Side-chain replacements in an antibody Fv against actophorin

The target is actophorin from Entamoeba: MAGIQLADEVTSVYNDFKLSHKYRYIVFKMNDGMTEVVVEKTAEKNATYDDFLKDLPEKSARYAVYDLEYDTPEGLRQKIIFYLWTPEGCKIREKMLYSATKATIKQALVGLSAEIQATDAGELNLDEVIAKVKTISK

The starting Fv, numbered sequentially along each chain, is: VH: QVQLVQSGAEVKKPGASVKVSCKASGYTSTVYFMHWVRQAPGQGLEWMGYILLYNGETKYNEKFKGKATMTSDTSASTAYMELSSLRSDDTAVYYCARNLMGLFYDEHYWGQGTTVTVSS VL: DIVMTQSPSTLSASVGDRVTITCKASQSISDDLAWYQQKPGKAPKLLISDASTLQSGVPSRFSGSGSGTEFTLTISSLQPDDFATYFCQQYKSLPLTFGQGTKLEIK

Structure prediction before any mutation:
Amino acid sequence: MAGIQLADEVTSVYNDFKLSHKYRYIVFKMNDGMTEVVVEKTAEKNATYDDFLKDLPEKSARYAVYDLEYDTPEGLRQKIIFYLWTPEGCKIREKMLYSATKATIKQALVGLSAEIQATDAGELNLDEVIAKVKTISK
Amino acid sequence: QVQLVQSGAEVKKPGASVKVSCKASGYTSTVYFMHWVRQAPGQGLEWMGYILLYNGETKYNEKFKGKATMTSDTSASTAYMELSSLRSDDTAVYYCARNLMGLFYDEHYWGQGTTVTVSS
Amino acid sequence: DIVMTQSPSTLSASVGDRVTITCKASQSISDDLAWYQQKPGKAPKLLISDASTLQSGVPSRFSGSGSGTEFTLTISSLQPDDFATYFCQQYKSLPLTFGQGTKLEIK
């Protein structure tokens, strides 16, 4: 018997994101039956972090990756950030399934620099995310 | 039809251990949460924890950490709960149950219960 | 832990009566509440989920209402098969917790 699977599009869309720099972010969700993870949305490179936050529902869980660009004294840096979004309004069964499946999706998404787990918008604050990423990658 | 069939009643002495099984029959997915709930004689229901069958992830009610150990055999569609260092106040009916965290696409089922009696 | 308190602990009633059982949560649980019926020697049976959603095969005389911290189970016209113990259960957060039960007895 197999666990929750990844749709074929997950890895192909992610590779376009990572290797071709095609998207600013990707939002993933489980399908209605909770049997596989699918791509819900891709965003073009001109999308903003605020656009990303608006794509995270108040009552449902999501996974996401975001192509984060930030400046350092040594120049512009680019890092891929993985998000586990389990908001307070999300049903506990859904929170638990997304948390339990996180390792599987992260293993398929090669090249992640950091992970953010968030239950509210405060935990998604861009300055705090950048600060965390800077301490890891310096 | 899905059924949860538990192992039979057990009589144990203090200090012993017991392992209760819960086998799901019929069509099932390994995604399901299998919960364990106990009911002491004349008492209400106490949630002990769950195991997620497809990956073995567990969550325990803090009250039962160190007392209960939940495991599974996914190929046999069977969940297990072992109770260690039994005492007389561990005497209860122990139920397995599927899907105590609200309805989704899963059906709600309880096993028939396993009576564990601990006496000298 | 979210404490679930049921009232009354015991309810005596006659066939045909309308009965109401209440369940109070120690903090808001939105509508993440289930009602169960349990007969002696049997496992609990789910009656209502999400505070008000009647389960398949459960008679329409059962209904649930409430949100937040106060919830009710109502049986509009009591039948002989309804004499049992009733439990509420919250699933807003872990650990999952049950009310202490309400025993519904024939008068």

Every structure and outcome here is a computed prediction, with no binding experiment behind it.

Design 1. Heavy-chain L52T + light-chain D31I is predicted to be damaging, so the starting Fv remains the baseline, the best design so far. In CDR-L1, Asp31 forms a salt bridge with target Lys91 that an uncharged isoleucine cannot make. In CDR-H2, threonine gives up the faint contact of Leu52 with target Leu97 and Ala100, and heavy-chain Glu57 also leaves Ala100. Either replacement could be responsible.

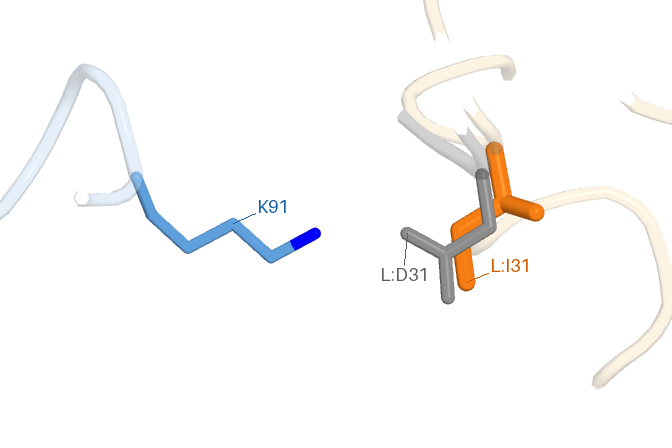
Light-chain D31I and target Lys91, with the old side chain in gray, the new one in orange and the target in blue. In every panel, a dashed line is a polar contact in that particular model; a bond that most other predictions lack is treated as absent in the text.

Design 2. With heavy-chain V31L + E57N, predicted affinity falls sharply. In the baseline, Val31 of CDR-H1 rests against target Ile4, and Glu57 of CDR-H2 against target Ala100. The variant cannot be placed reliably on actophorin, so there are no new contacts to show whether the longer leucine or the lost charge matters more.

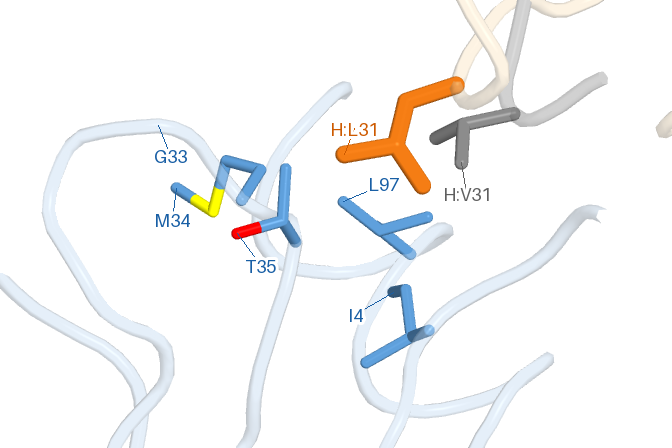
Heavy-chain V31L with target Ile4, Gly33, Met34, Thr35 and Leu97.

Design 3. The predicted effect of heavy-chain G102W is strongly negative. Gly102 in CDR-H3 only grazes target Arg93, and with tryptophan there the model finds no dependable binding arrangement. The large ring may lack room, or the loop may need a backbone shape that glycine adopts more easily than other residues.

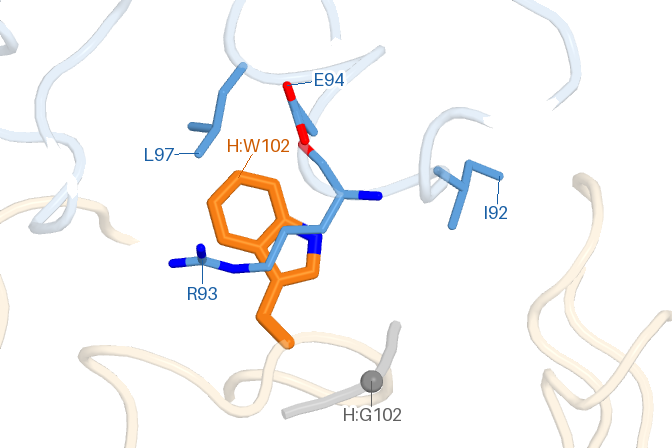
Heavy-chain G102W, laid onto the baseline pose, with target Ile92, Arg93, Glu94 and Leu97.

Design 4. Heavy-chain T28Y is predicted to be tolerated, with essentially no change, and is not carried forward. Neither threonine nor tyrosine at this CDR-H1 position keeps a lasting contact with the target, which probably explains why adding a ring makes so little difference.

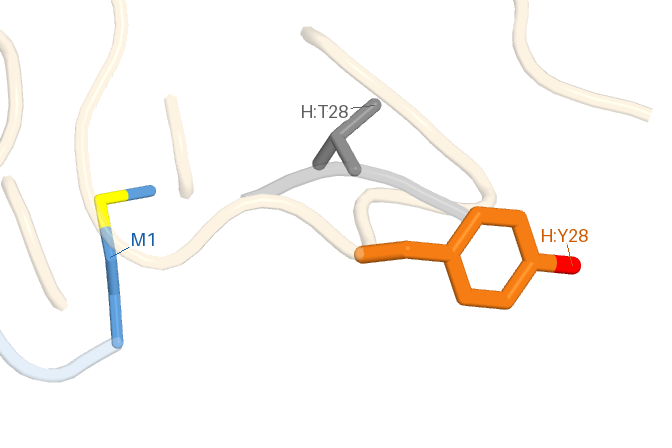
Heavy-chain T28Y with target Met1.

Design 5. Heavy-chain L53F + L103D is superior by the score and becomes the baseline. Neither position 53 in CDR-H2 nor position 103 in CDR-H3 engages the target consistently, before or after, so the contacts do not explain the gain. An aromatic ring or a negative charge in place of leucine might alter how a loop sits, but neither replacement can be credited alone.

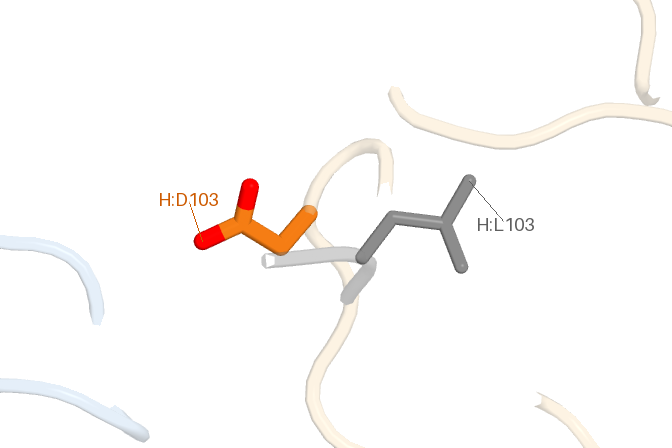
Heavy-chain L103D, with no target residue near enough to be drawn.

Design 6. Predicted affinity falls with light-chain K92M. Lys92 in CDR-L3 brushes target Glu88 and Ile92, whereas methionine keeps only the marginal contact with Ile92. The two side chains are similarly long and flexible, so the likely difference is charge: lysine may be attracted to the acidic Glu88 even without a stable salt bridge.

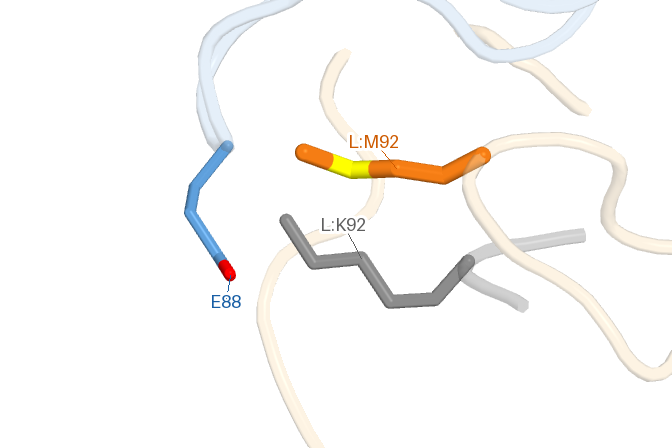
Light-chain K92M with target Glu88.

Design 7. Heavy-chain Y54S + N99Y is far inferior by the score. In the baseline, Tyr54 of CDR-H2 lies against target Gly3, while Asn99 of CDR-H3 just reaches target Arg93. The pair removes a ring from an established contact and adds one where space may be limited. Both explanations are tentative, because the variant's position on the target is uncertain.

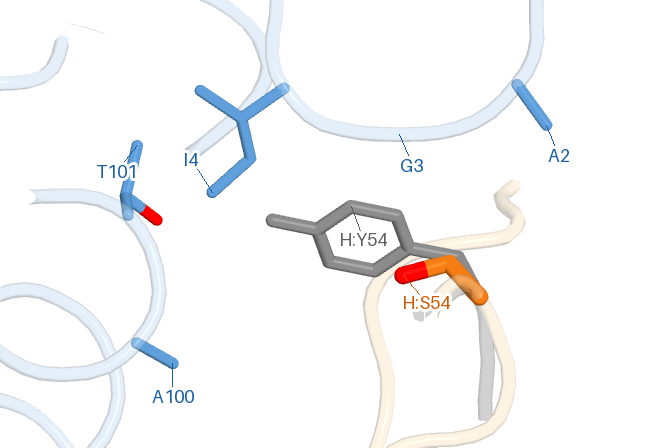
Heavy-chain Y54S, laid onto the baseline pose, with target Ala2, Gly3, Ile4, Ala100 and Thr101.

Design 8. Heavy-chain M101V is predicted to be advantageous and joins the baseline. At this CDR-H3 position, valine meets the same helical target residues as methionine: Ile92, Arg93 and Met96. The new contacts lie elsewhere, as heavy-chain Phe33 and Leu52 settle against target Ala100 and heavy-chain Tyr54 hydrogen-bonds to the backbone of target Ile4. A shorter, less flexible hydrophobic side chain may let the neighboring loops sit closer.

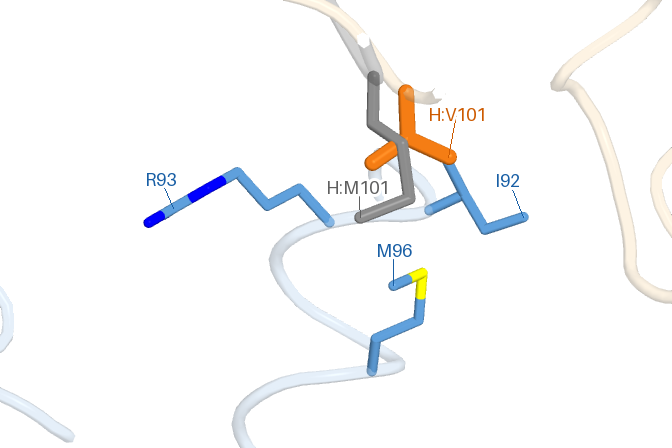
Heavy-chain M101V with target Ile92, Arg93 and Met96.

Design 9. With heavy-chain V31I + H35F, predicted affinity rises, and both CDR-H1 replacements enter the baseline. Ile31 keeps valine's contacts with target Gly3 and Ile4. Phe35 presses on target Met96, which histidine scarcely reaches, and a nonpolar ring is a natural partner for methionine. That is a plausible source of the gain, though the two replacements are not separated. The design improves even as heavy-chain Leu52 leaves target Leu97 and light-chain Asp31 loses its salt bridge to target Lys91.

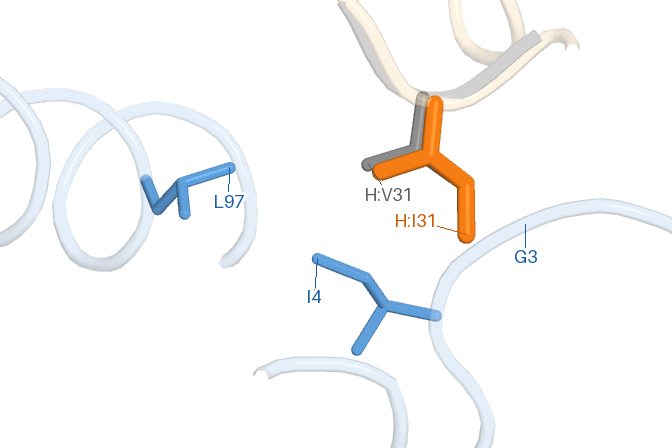
Heavy-chain V31I with target Gly3, Ile4 and Leu97.

Design 10. Heavy-chain Y50R has a negative predicted effect. Arginine at this CDR-H2 position still lies against target Met96, as tyrosine does. Contacts even appear elsewhere: heavy-chain Leu52 with target Leu97, light-chain Tyr91 with target Ile92, and the salt bridge from light-chain Asp31 to target Lys91. The contacts alone therefore do not explain the decline. A charged group may simply suit the hydrophobic surroundings of Met96 less well than a ring.

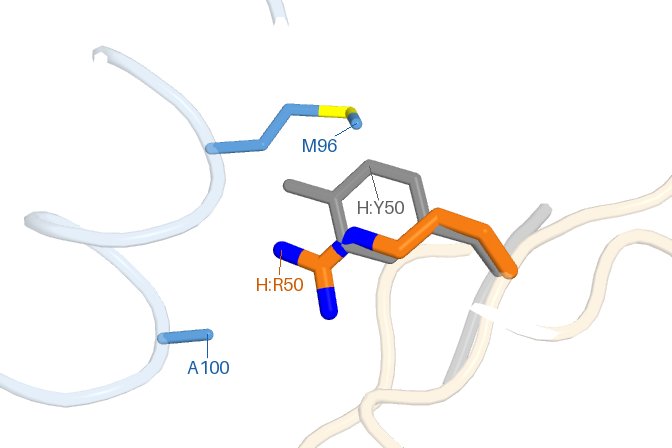
Heavy-chain Y50R with target Met96 and Ala100.

Design 11. Heavy-chain Y54N is predicted to be severely damaging. Tyr54 covers target Gly3 and Ile4 and hydrogen-bonds to the Ile4 backbone, while asparagine only skims target Met1, Ala2 and Gly3. Asparagine can form hydrogen bonds, but it appears too short to make this one, and it offers no broad ring to lay against the loop.

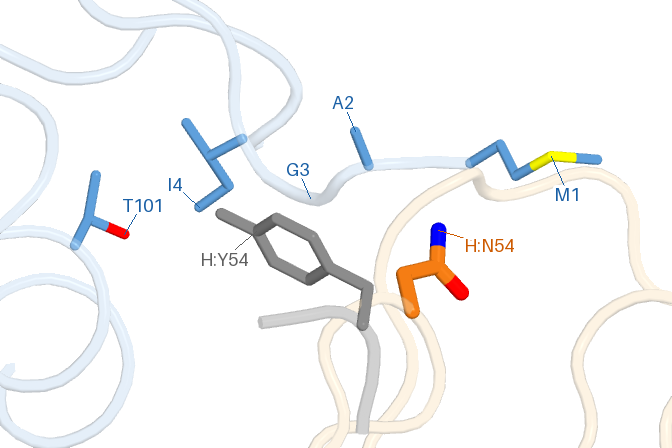
Heavy-chain Y54N with target Met1, Ala2, Gly3, Ile4 and Thr101.

Design 12. For heavy-chain Y54F, predicted affinity falls steeply. Phenylalanine stays against target Gly3 but loses both the packing and the backbone hydrogen bond with Ile4. A new hydrogen bond from light-chain Lys92 to the backbone of target Glu88 does not compensate. Since only a hydroxyl is removed, that group probably anchors the ring on the target's N-terminal loop.

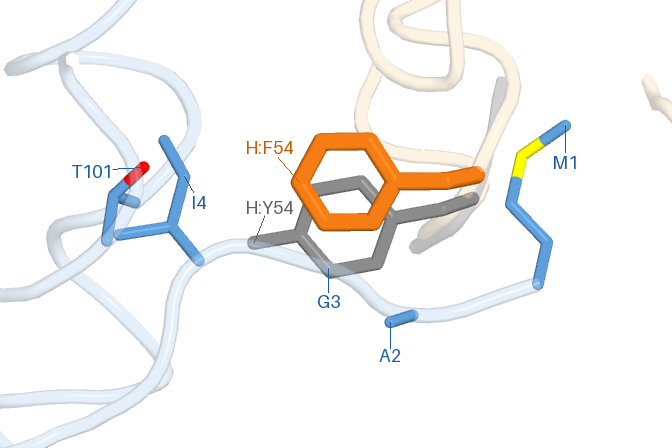
Heavy-chain Y54F with target Met1, Ala2, Gly3, Ile4 and Thr101.

Design 13. The predicted effect of heavy-chain D103L + light-chain S30D is strongly negative. In the current baseline, Asp103 lies against target Arg93, where its charge is complementary. Leucine touches both Arg93 and Leu97, while position 30 in CDR-L1 has no persistent contact in either form. The binder also shifts: heavy-chain Ile31 leaves target Gly3 and Ile4, and heavy-chain Tyr54 leaves Gly3. These losses seem to outweigh new contacts from heavy-chain Tyr32 to target Gly3 and from light-chain Asp31 to target Lys91.

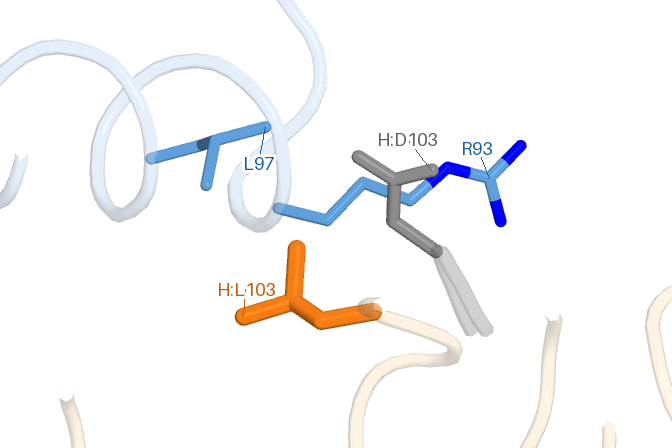
Heavy-chain D103L, with the old binder laid onto the new pose, beside target Arg93 and Leu97.

Design 14. By the score, heavy-chain N99D + D103L is greatly inferior. Position 99 holds no regular target contact as asparagine or aspartate, and Leu103 still meets target Arg93, though without an opposing charge. Heavy-chain Tyr54 loses its hydrogen bond to target Ile4, while light-chain Asp31 regains target Lys91. Two poor designs now share D103L, which suggests that aspartate is preferred, but each carries a second replacement that may contribute.

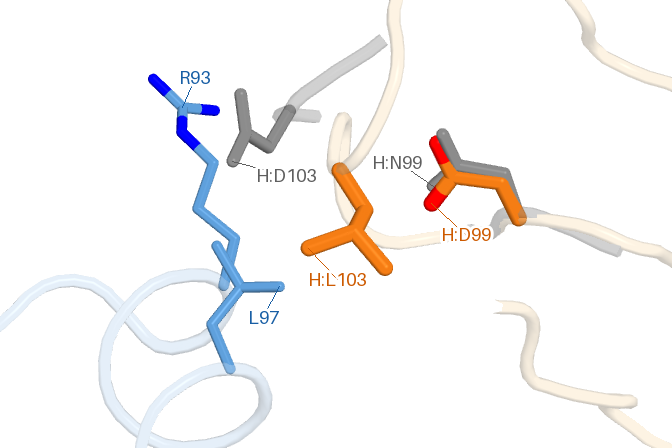
Heavy-chain N99D + D103L, with the old binder laid onto the new pose, beside target Arg93 and Leu97.

Design 15. Heavy-chain I31Y + light-chain K92V brings a large fall in predicted affinity. Tyr31 loses isoleucine's hold on target Gly3 and Ile4, perhaps because the ring is too bulky. Heavy-chain Tyr54 also lets go of Ile4, and heavy-chain Asn55 loses its hydrogen bond to the backbone of target Ala100. Light-chain Val92, like methionine earlier, gives up the slight contact with target Glu88. Gains between heavy-chain Phe104 and target Arg93, and between light-chain Asp31 and target Lys91, do not make up the difference.

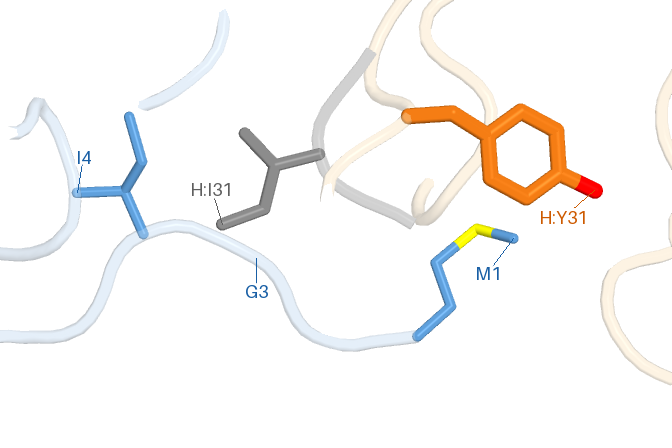
Heavy-chain I31Y with target Met1, Gly3 and Ile4.

Design 16. Heavy-chain Y50F + light-chain Y91M is predicted to be highly damaging. Locally little changes: Phe50 keeps target Met96, and Met91 in CDR-L3 grazes target Ile92 as tyrosine does. However, heavy-chain Val101 trades its contacts with target Ile92, Arg93 and Met96 for Leu97. One or both tyrosines may help position CDR-H3, a role their own target contacts would not reveal.

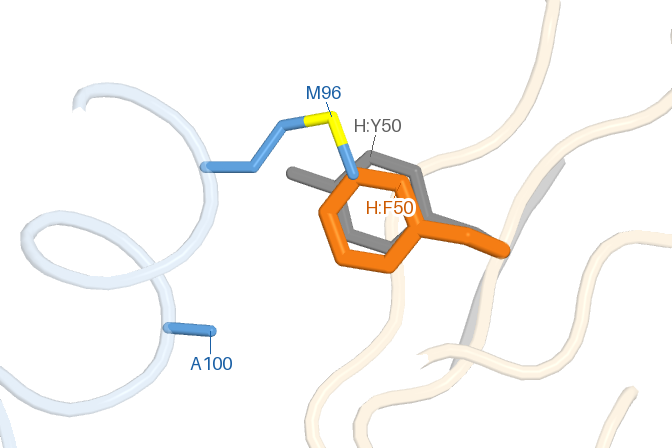
Heavy-chain Y50F with target Met96 and Ala100.

Design 17. With heavy-chain Y54I + light-chain K92M, predicted affinity falls far below the baseline. Ile54 sits against target Ala2 and Gly3, but loses Ile4 and has no hydroxyl for the backbone hydrogen bond. Met92 again loses touch with target Glu88. K92M is unfavorable alone, as are both single replacements of Tyr54, so each probably contributes.

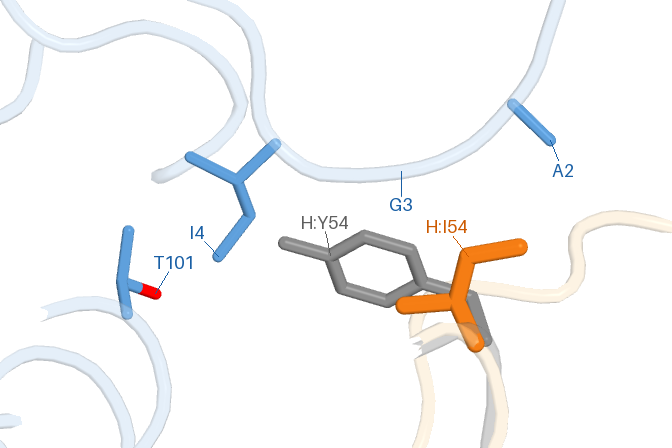
Heavy-chain Y54I with target Ala2, Gly3, Ile4 and Thr101.

The best overall is design 9, carrying heavy-chain V31I + H35F + L53F + M101V + L103D and an unchanged light chain. It is far superior to the starting Fv by the score, and its interface is modelled with confidence.

Its sequence is: VH: QVQLVQSGAEVKKPGASVKVSCKASGYTSTIYFMFWVRQAPGQGLEWMGYILFYNGETKYNEKFKGKATMTSDTSASTAYMELSSLRSDDTAVYYCARNLVGDFYDEHYWGQGTTVTVSS VL: DIVMTQSPSTLSASVGDRVTITCKASQSISDDLAWYQQKPGKAPKLLISDASTLQSGVPSRFSGSGSGTEFTLTISSLQPDDFATYFCQQYKSLPLTFGQGTKLEIK

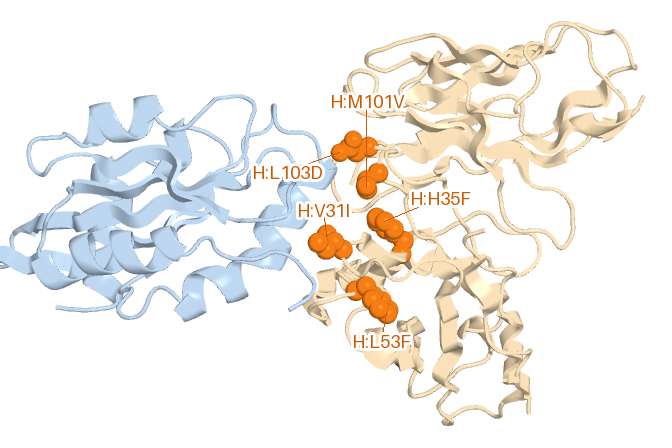
The whole final complex, with the target in pale blue, the binder in pale orange and the side chains that differ from the start as orange spheres.

Against actophorin, the predictions favor a binder that covers the helical patch of Ile92, Arg93, Met96, Leu97 and Ala100 with mostly nonpolar side chains. Heavy-chain Phe33, Phe35 and Tyr50 gather aromatic rings around target Met96, and a compact valine suits heavy-chain position 101 better than methionine. Light-chain Leu94 meets target Ile92, while heavy-chain Leu52 and Glu57 rest on target Ala100 and heavy-chain Asn55 hydrogen-bonds to its backbone.

They also favor a hold on the target's N-terminal Gly3 and Ile4. The clearest preference is for tyrosine at heavy-chain position 54, with both ring and hydroxyl, supported by a β-branched residue such as isoleucine at heavy-chain position 31. Complementary charges complete the site: light-chain Asp32 pairs with target Lys91, heavy-chain Asp103 lies against target Arg93, and light-chain Lys92 sits near target Glu88. The salt bridge from light-chain Asp31 appears dispensable in the best design.

The predictions argue against replacing heavy-chain Tyr54, putting arginine at heavy-chain position 50 or tryptophan at 102, and neutralizing light-chain Lys92. Less certainly, because the evidence comes from paired replacements, they disfavor leucine or tyrosine at heavy-chain position 31, a return to leucine at 103, and changing heavy-chain Tyr50 together with light-chain Tyr91.